# Side-chain swaps in a minibinder against ribosomal protein bS18-alanine N-acetyltransferase

The target, an acetyltransferase from Actinomycetota: MMITYRNLTLVDAIAIFELEKEIFGKHAWTLAQVKEELSGSRRLYLGALDDENIVGYAGIAANGESADIHNVAVHGNYRRQGIARRLIARLERWAKDQGAQFALLEMRVGNDEALPLYRSLGYQEISQRKDYYAPGIDAIVMKKELARDGHDS

The starting design, an 88-residue minibinder: MEREELERLARYFRRRALEKFSEEELRERVRRLRKRYQKEFDRIERLSRRRGLSEEDIFWYFAFFSILEEEEAKAVMEFMLEDYLPER

Predicted starting complex, target first:
Amino acid sequence: MMITYRNLTLVDAIAIFELEKEIFGKHAWTLAQVKEELSGSRRLYLGALDDENIVGYAGIAANGESADIHNVAVHGNYRRQGIARRLIARLERWAKDQGAQFALLEMRVGNDEALPLYRSLGYQEISQRKDYYAPGIDAIVMKKELARDGHDS
Amino acid sequence: MEREELERLARYFRRRALEKFSEEELRERVRRLRKRYQKEFDRIERLSRRRGLSEEDIFWYFAFFSILEEEEAKAVMEFMLEDYLPER
Repeated sequence: MMITYRNLTLVDAIAIFELEKEIFGKHAWTLAQVKEELSGSRRLYLGALDDENIVGYAGIAANGESADIHNVAVHGNYRRQGIARRLIARLERWAKDQGAQFALLEMRVGNDEALPLYRSLGYQEISQRKDYYAPGIDAIVMKKELARDGHDS
Repeated sequence: MEREELERLARYFRRRALEKFSEEELRERVRRLRKRYQKEFDRIERLSRRRGLSEEDIFWYFAFFSILEEEEAKAVMEFMLEDYLPER
């Protein structure tokens, strides 16, 4: 089975909303929040598709020299197939094309699944934010320098 | 929204609906949901036909609504009328 990748637009909002519910349950984005994310400027949302079914997605927003990875989500039945890695790589390429010099993200402290992935992609922890997600639920901030063509990095 | 995008949406809806119920079951579910949301169904049918969607594609829209929780089905129908199938 071959996974394909494409940009997501507003027509994909309901499919993303449904995938969010499957992955995150009651903590999933609402349909209004999905619409807001897909409608934002200076950002890219990519979907990973099995045939015509969106099985994963990720987004990134460019802000000058930095870019912020928003949500990265892959359906449980499709994990450990390199889908998240491929999504992130494509987002990083887009960010470089927008002029970003580094990428940032936040994750929950104790996220044993996401931390090894981002470390393997070259991200390093630079700080923590106390009570970011809820009282007692801190975030790790991670950063990766984006290489330019023809230069050491 | 382009007709091809709306047709792709109908194909997605068909797959999700058929994962839950048979087509026969879906027809009965759609019939029951229409009784509660007749105005929304009529508007979606009218606006979809105006855009050239087939009756089959329109059925799959309603089939998908019928597998959702009632509050969610209402939200999705309203979203479609506001954002996918606006009057103008």

The site centres on a helical stretch of the target, where Leu10, Val11, Ala13, Ile14, Ala15 and Phe17 join nearby Leu31 to form a nonpolar surface. Around it lie the target's charged Arg6, Asp12, Glu18, Lys21, Glu22 and Lys35, along with Glu52 in a loop and Asn53 in a strand. The binder meets it mainly through helices 1 and 5.

All structures and outcomes here are computational predictions about the interface, not measurements. Swapped residues always belong to the binder.

## Helix 1 and the target's glutamates

The first variant swaps Tyr12 to Phe, Arg16 to Lys and Glu71 to Gly. Tyr12 rests on target Ala15, Arg16 pairs with target Glu18 and Glu22, and Glu71 has no lasting contact. Predicted binding is improved, and all three swaps enter the running best. Phe12 now also reaches target Glu18, while Lys16 keeps only the Glu22 salt bridge. Closer packing by the ring may help, though binder Arg15 loses its bonds to target Glu52.

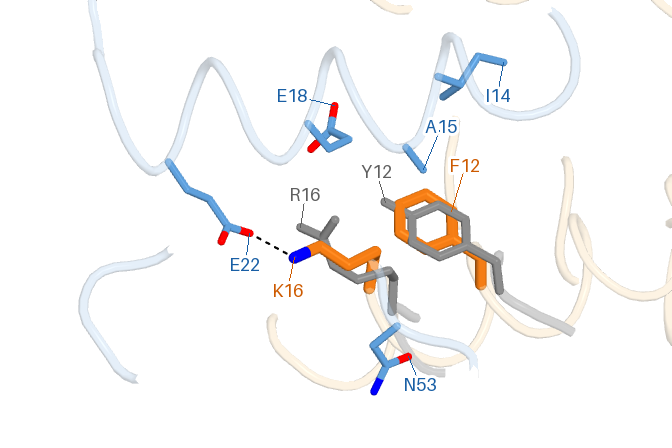
Tyr12 to Phe and Arg16 to Lys near target Ala15, Glu18 and Glu22, with old side chains gray, new ones orange and target residues blue. Only one of the repeated predictions is pictured each time, with dashes for its possible hydrogen bonds; some don't hold up in repeat predictions, and the text doesn't count them.

Next come Phe12 to Arg, Lys16 to Glu, Glu72 to Asn and Phe79 to Leu. Besides the helix 1 contacts just described, these positions supply Glu72's hold on target Phe17 and Lys21, and Phe79's on target Leu10, Ala13, Ile14, Leu31 and Lys35. The set is predicted to weaken binding greatly, with no reliable pose. Shrinking Phe79 and putting an acid opposite target Glu22 are both plausible causes.

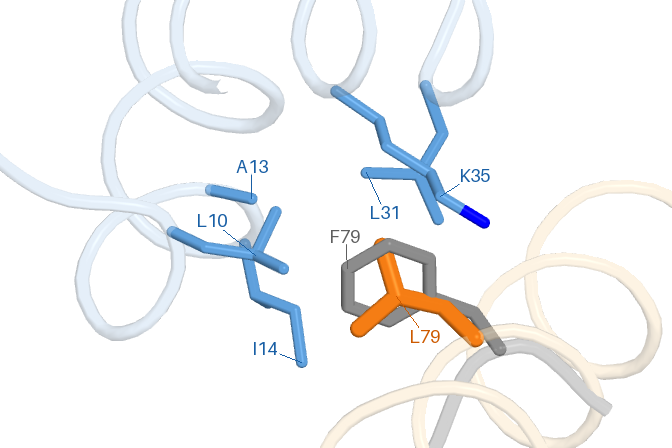
Phe79 to Leu among target Leu10, Ala13, Ile14, Leu31 and Lys35.

## The end of helix 5

Phe12 to Tyr is combined with Asp83 to Asn and Tyr84 to Ile. Phe12 touches target Ala15 and Glu18, and Asp83 pairs with target Lys35. Tyr84 covers target Val11 and Ile14 and hydrogen-bonds to the nearby backbone. Predicted binding is essentially unchanged, so the running best stays. Tyr12 loses Glu18, Asn83 hydrogen-bonds to Lys35, and Ile84 lies against target Leu10 and Val11. Neither the salt bridge nor the backbone bonds appear essential.

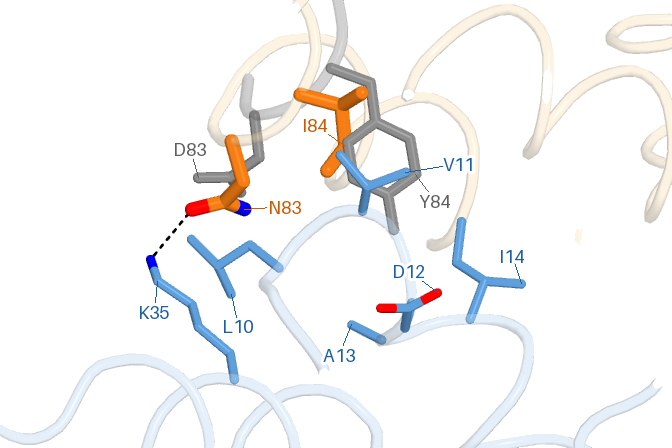
Tyr84 to Ile and Asp83 to Asn beside target Leu10, Val11, Ile14 and Lys35.

Another variant takes Phe12 to Trp, Phe79 to Tyr and Glu82 to Ile. Both old rings lie against the target's helices, whereas Glu82 only grazes target Lys35. This is predicted to destabilize the complex severely, and no dependable pose emerges. Tryptophan may be too bulky, or tyrosine's hydroxyl may lack a partner in the nonpolar patch.

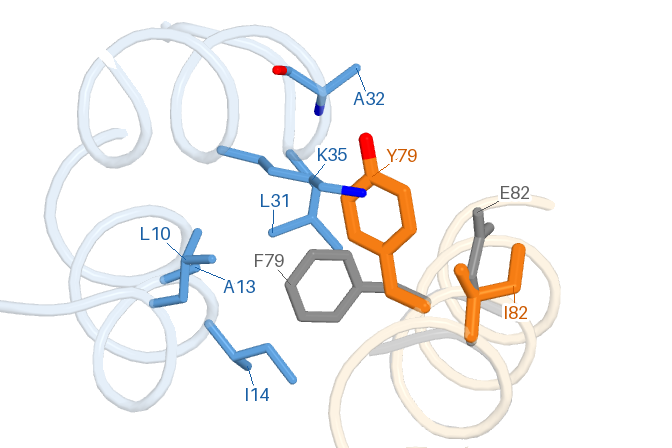
Phe79 to Tyr and Glu82 to Ile near target Ile14, Leu31 and Lys35.

## The edge at target Glu52 and Asn53

Here the swaps are Arg11 to Lys, Arg15 to Glu and Ala75 to Val. Arg11 forms a salt bridge with target Glu52, Arg15 hydrogen-bonds to and leans on target Asn53, and Ala75 brushes target Leu31. Predicted binding is sharply reduced. Lys11 has no steady partner, Glu15 scarcely reaches Asn53, and Val75 adds no real packing. Losing both arginines probably releases this edge.

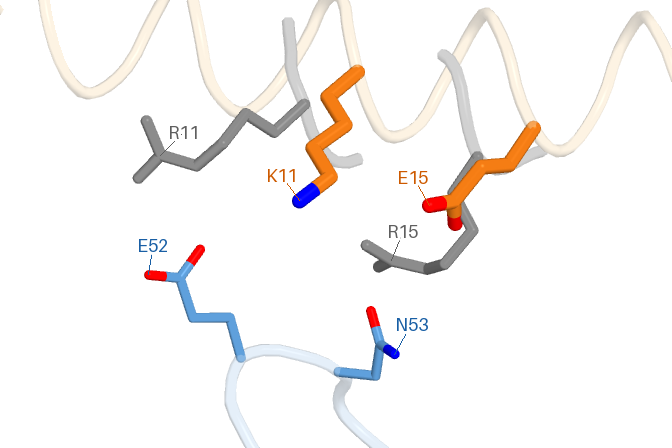
Arg15 to Glu and Arg11 to Lys opposite target Glu52 and Asn53.

Phe13 to Leu, Arg15 to Leu and Glu82 to Lys alter the residues touching target Ile14, Asn53 and, faintly, Lys35. Together they are expected to hurt badly, leaving the binder without a credible placement. Leucine cannot supply Arg15's hydrogen bond, and Lys82 may repel target Lys35.

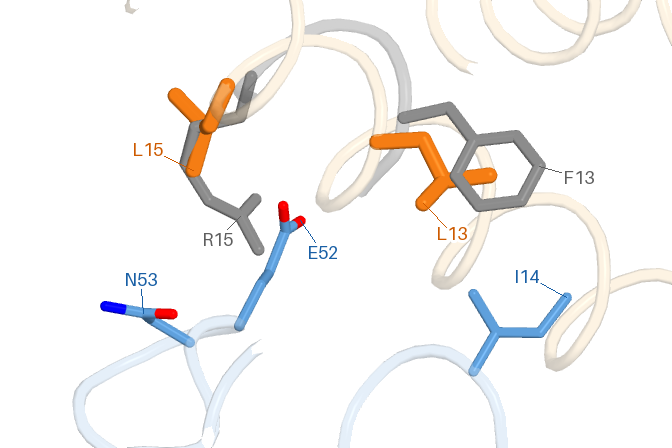
Arg15 to Leu and Phe13 to Leu near target Ile14, Glu52 and Asn53.

The following variant has Arg15 to Thr, Leu68 to His and Tyr84 to Met. Arg15 holds target Asn53, Leu68 skims target Glu18 and Lys21, and Tyr84 bonds to the backbone around target Val11. A large loss of binding is predicted. His68 gains a hydrogen bond to Glu18 and Met84 contacts target Leu10 and Val11, but Thr15 makes no steady contact. Since isoleucine was tolerated at 84, position 15 is the likelier culprit.

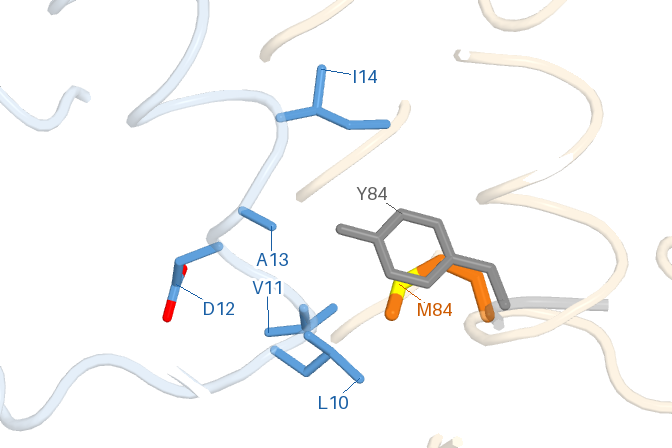
Tyr84 to Met beside the target stretch from Leu10 to Ile14.

## The surface around target Ile14

Phe64 to Tyr, Glu72 to His, Phe79 to Ile and Asp83 to Glu arrive together. Phe64 sits on target Ile14 and Glu18, Phe79 spans target Ile14 and Leu31, and the two acids pair with target Lys21 and Lys35. The complex is predicted to be far less stable, with no trustworthy pose. Branched isoleucine may fill Phe79's space poorly, though any of the swaps could contribute.

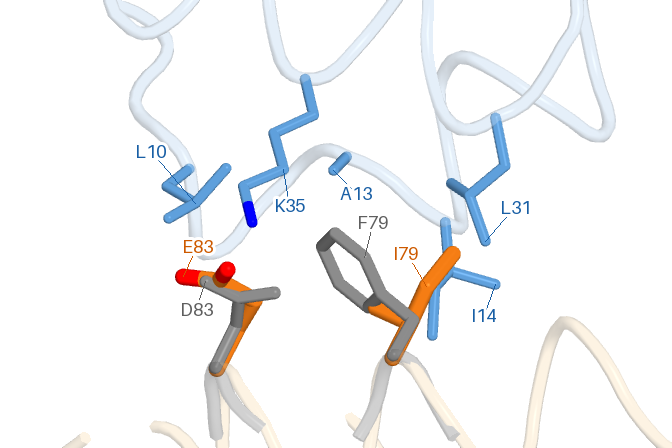
Phe79 to Ile and Asp83 to Glu, overlaid on the earlier pose near target Ile14, Leu31 and Lys35.

Arg11 to Lys, Phe64 to Arg and Phe79 to Asp change the partner of target Glu52 and two rings touching target Ile14. Predicted binding falls steeply, and the binder finds no convincing position. Burying charges against a nonpolar surface is the probable cost.

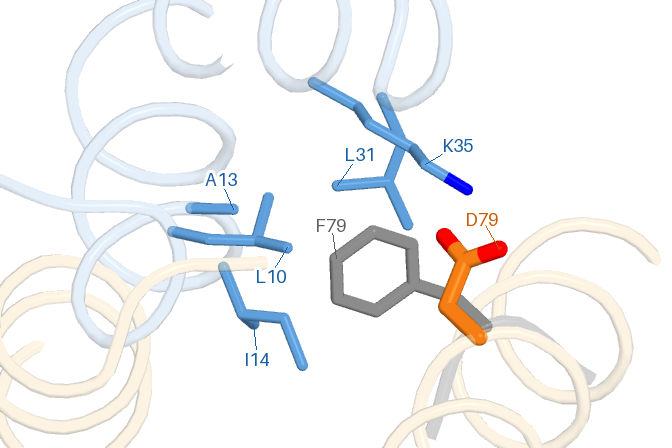
Phe79 to Asp, overlaid on the earlier pose among target Leu10, Ala13, Ile14, Leu31 and Lys35.

The next variant carries Met1 to Val, Phe13 to Met, Lys20 to Arg and Lys39 to Glu. Met1 touches target Val11 and Phe13 touches target Ile14, while neither lysine has a steady partner. It is predicted to strengthen binding and becomes the running best. Val1 and Met13 keep those contacts, Arg20 and Glu39 stay unengaged, and binder Val76 now meets Ile14. Flexible methionine may let the helices settle closer, but no swap is isolated.

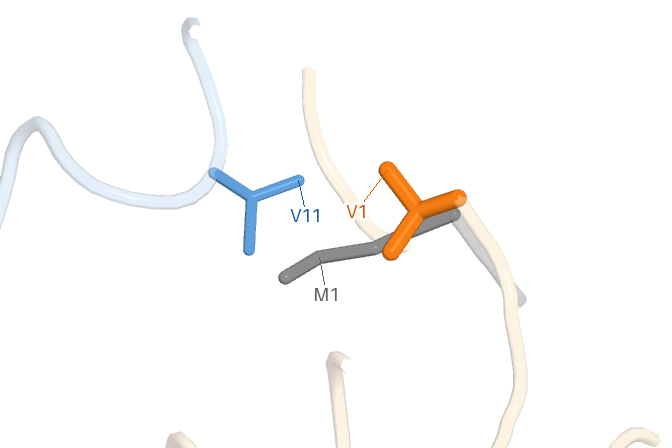
Met1 to Val next to target Val11.

## Around target Val11 and Asp12

Phe12 to His, Arg15 to Tyr and Tyr84 to Asn replace residues resting on target Ala15 and Glu18, on Asn53, and on Leu10, Val11 and Ile14, respectively. The combination is expected to hurt considerably. His12 retains only Ala15, and neither Tyr15 nor Asn84 holds a contact, so the interface probably loosens at both ends.

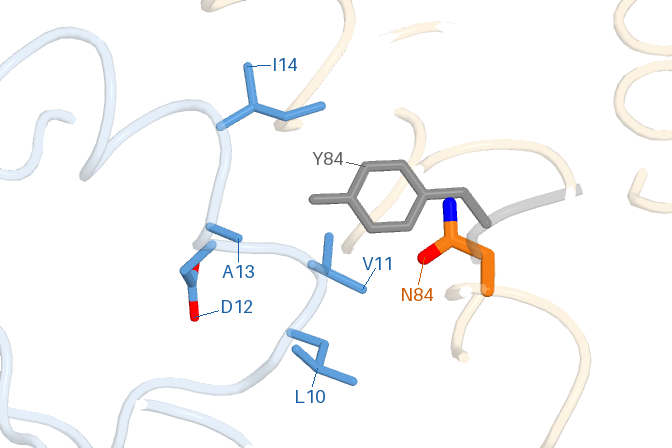
Tyr84 to Asn beside target Leu10, Val11 and Ile14.

Then come Arg8 to Gln, Glu72 to Leu and Tyr84 to Thr. Arg8 pairs with target Asp12 despite nearby target Arg6, Glu72 pairs with target Lys21, and Tyr84 covers target Val11. Predicted binding is much reduced. Both salt bridges vanish: Gln8 merely grazes target Glu52, and Leu72 keeps only target Phe17. Thr84 is apparently too short to maintain contact.

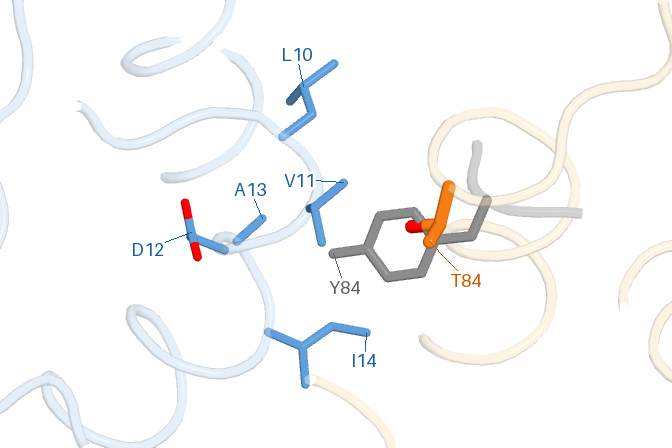
Tyr84 to Thr facing target residues Leu10 through Ile14.

Glu5 to Arg, Arg8 to Tyr and Phe12 to Arg affect helix 1's contacts with target Val11, Asp12, Ala15 and Glu18. They are predicted to destabilize the complex heavily, leaving its arrangement uncertain. Tyrosine cannot form the Asp12 salt bridge, and arginine probably suits the nonpolar Ala15 less well than a ring.

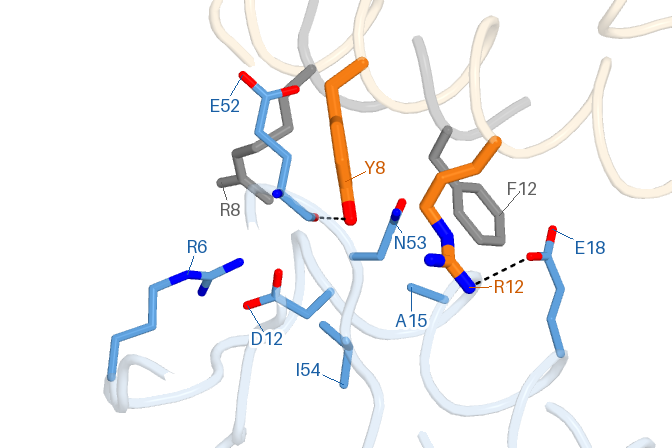
Phe12 to Arg and Arg8 to Tyr near target Arg6, Asp12, Ala15 and Glu18.

## Along helix 5

Glu5 to Asp accompanies Glu72 to Leu and Phe79 to Asn. The old residues contact target Val11, Phe17 and Lys21, and the patch around Ile14 and Leu31, respectively. Binding is predicted to weaken drastically, with no reliable pose. Small, polar asparagine likely leaves that patch uncovered, while leucine gives up the Lys21 salt bridge.

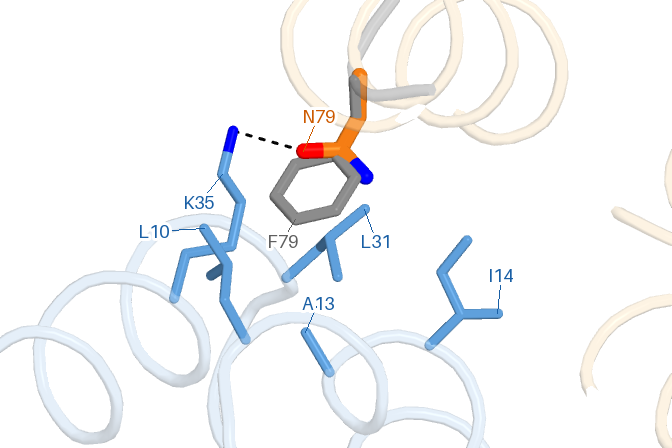
Phe79 to Asn among target Leu10, Ala13, Ile14, Leu31 and Lys35.

In another variant, Glu5 to Asp joins Arg36 to Lys and Tyr84 to Leu. Glu5 touches target Val11, Arg36 has no lasting contact, and Tyr84 covers target Leu10, Val11 and Ile14 while bonding to their stretch of backbone. These swaps are predicted to stabilize the complex and are carried into the running best. Asp5 and Leu84 both touch Val11, but the backbone bonds are gone. The contacts do not explain the gain.

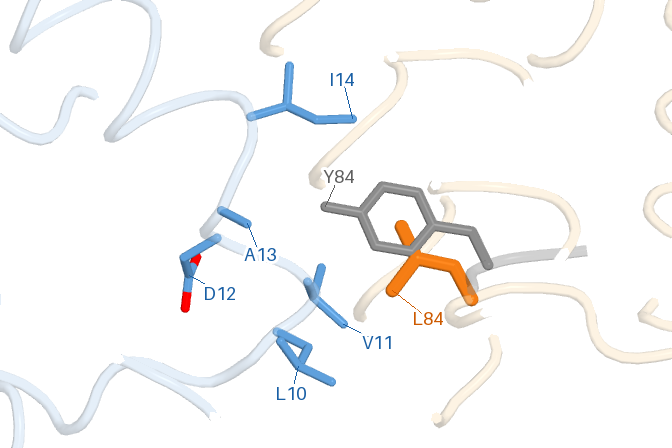
Tyr84 to Leu beside target Leu10, Val11 and Ile14.

Arg11 to Tyr, Glu72 to Ile and Glu82 to Gly alter the salt-bridge partners of target Glu52 and Lys21, plus a glancing contact with target Lys35. Predicted binding is greatly reduced. Tyr11 hardly reaches Glu52, Ile72 retains only target Phe17, and Gly82 has no steady contact. The lost charge pairs are the likely reason, and glycine may also loosen the helix.

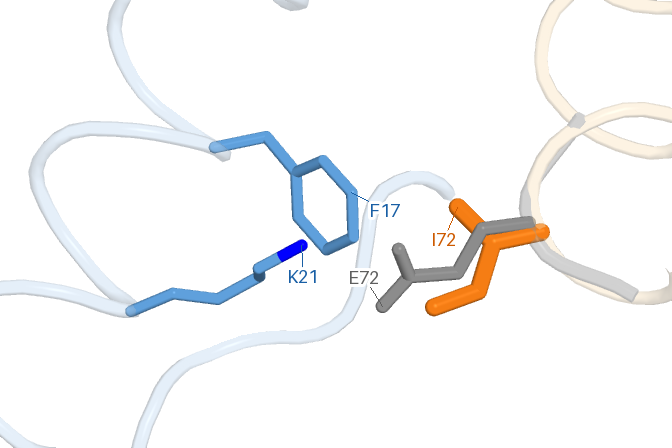
Glu72 to Ile opposite target Phe17 and Lys21.

## What the target asks of a binder

The best design overall has much stronger predicted binding than the start, with a confidently modelled interface. It carries Val1, Asp5, Phe12, Met13, Lys16, Arg20, Lys36, Glu39, Gly71 and Leu84.

Its sequence: VEREDLERLARFMRRKALERFSEEELRERVRRLRKKYQEEFDRIERLSRRRGLSEEDIFWYFAFFSILEEGEAKAVMEFMLEDLLPER

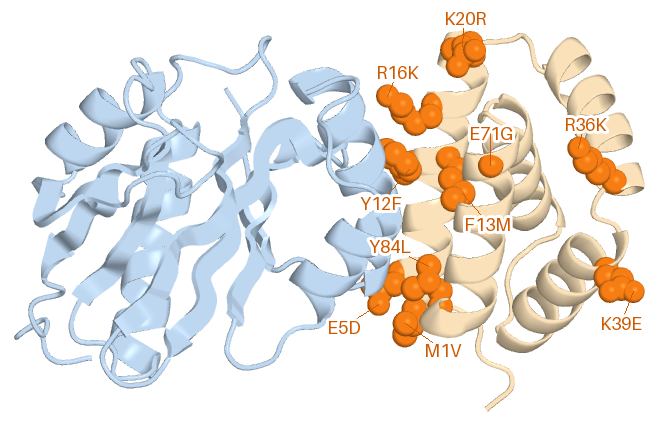
The final complex, with the target pale blue, the binder pale orange and side chains that differ from the start as orange spheres.

The predictions favor nonpolar cover over target Ile14, supplied by binder Leu9, Phe12, Met13, Phe64, Val76, Phe79 and Met80. Phe79 has the widest reach, and every variant replacing it loses a reliable pose. Position 12 accepts Phe or Tyr, while position 84 accepts Tyr, Ile or Leu against target Val11.

Around that centre, the predictions favor long polar side chains with matching partners: binder Arg8 with target Asp12, Arg11 with Glu52, Arg15 with Asn53, Lys16 with Glu22, and Glu72 with Lys21. Binder position 83 can meet target Lys35 with either Asp or Asn.

Because swaps always come in groups, these preferences are inferences. They argue against replacing Phe79, Arg15 or Glu72, putting charges on the nonpolar centre, and using short polar residues at position 84.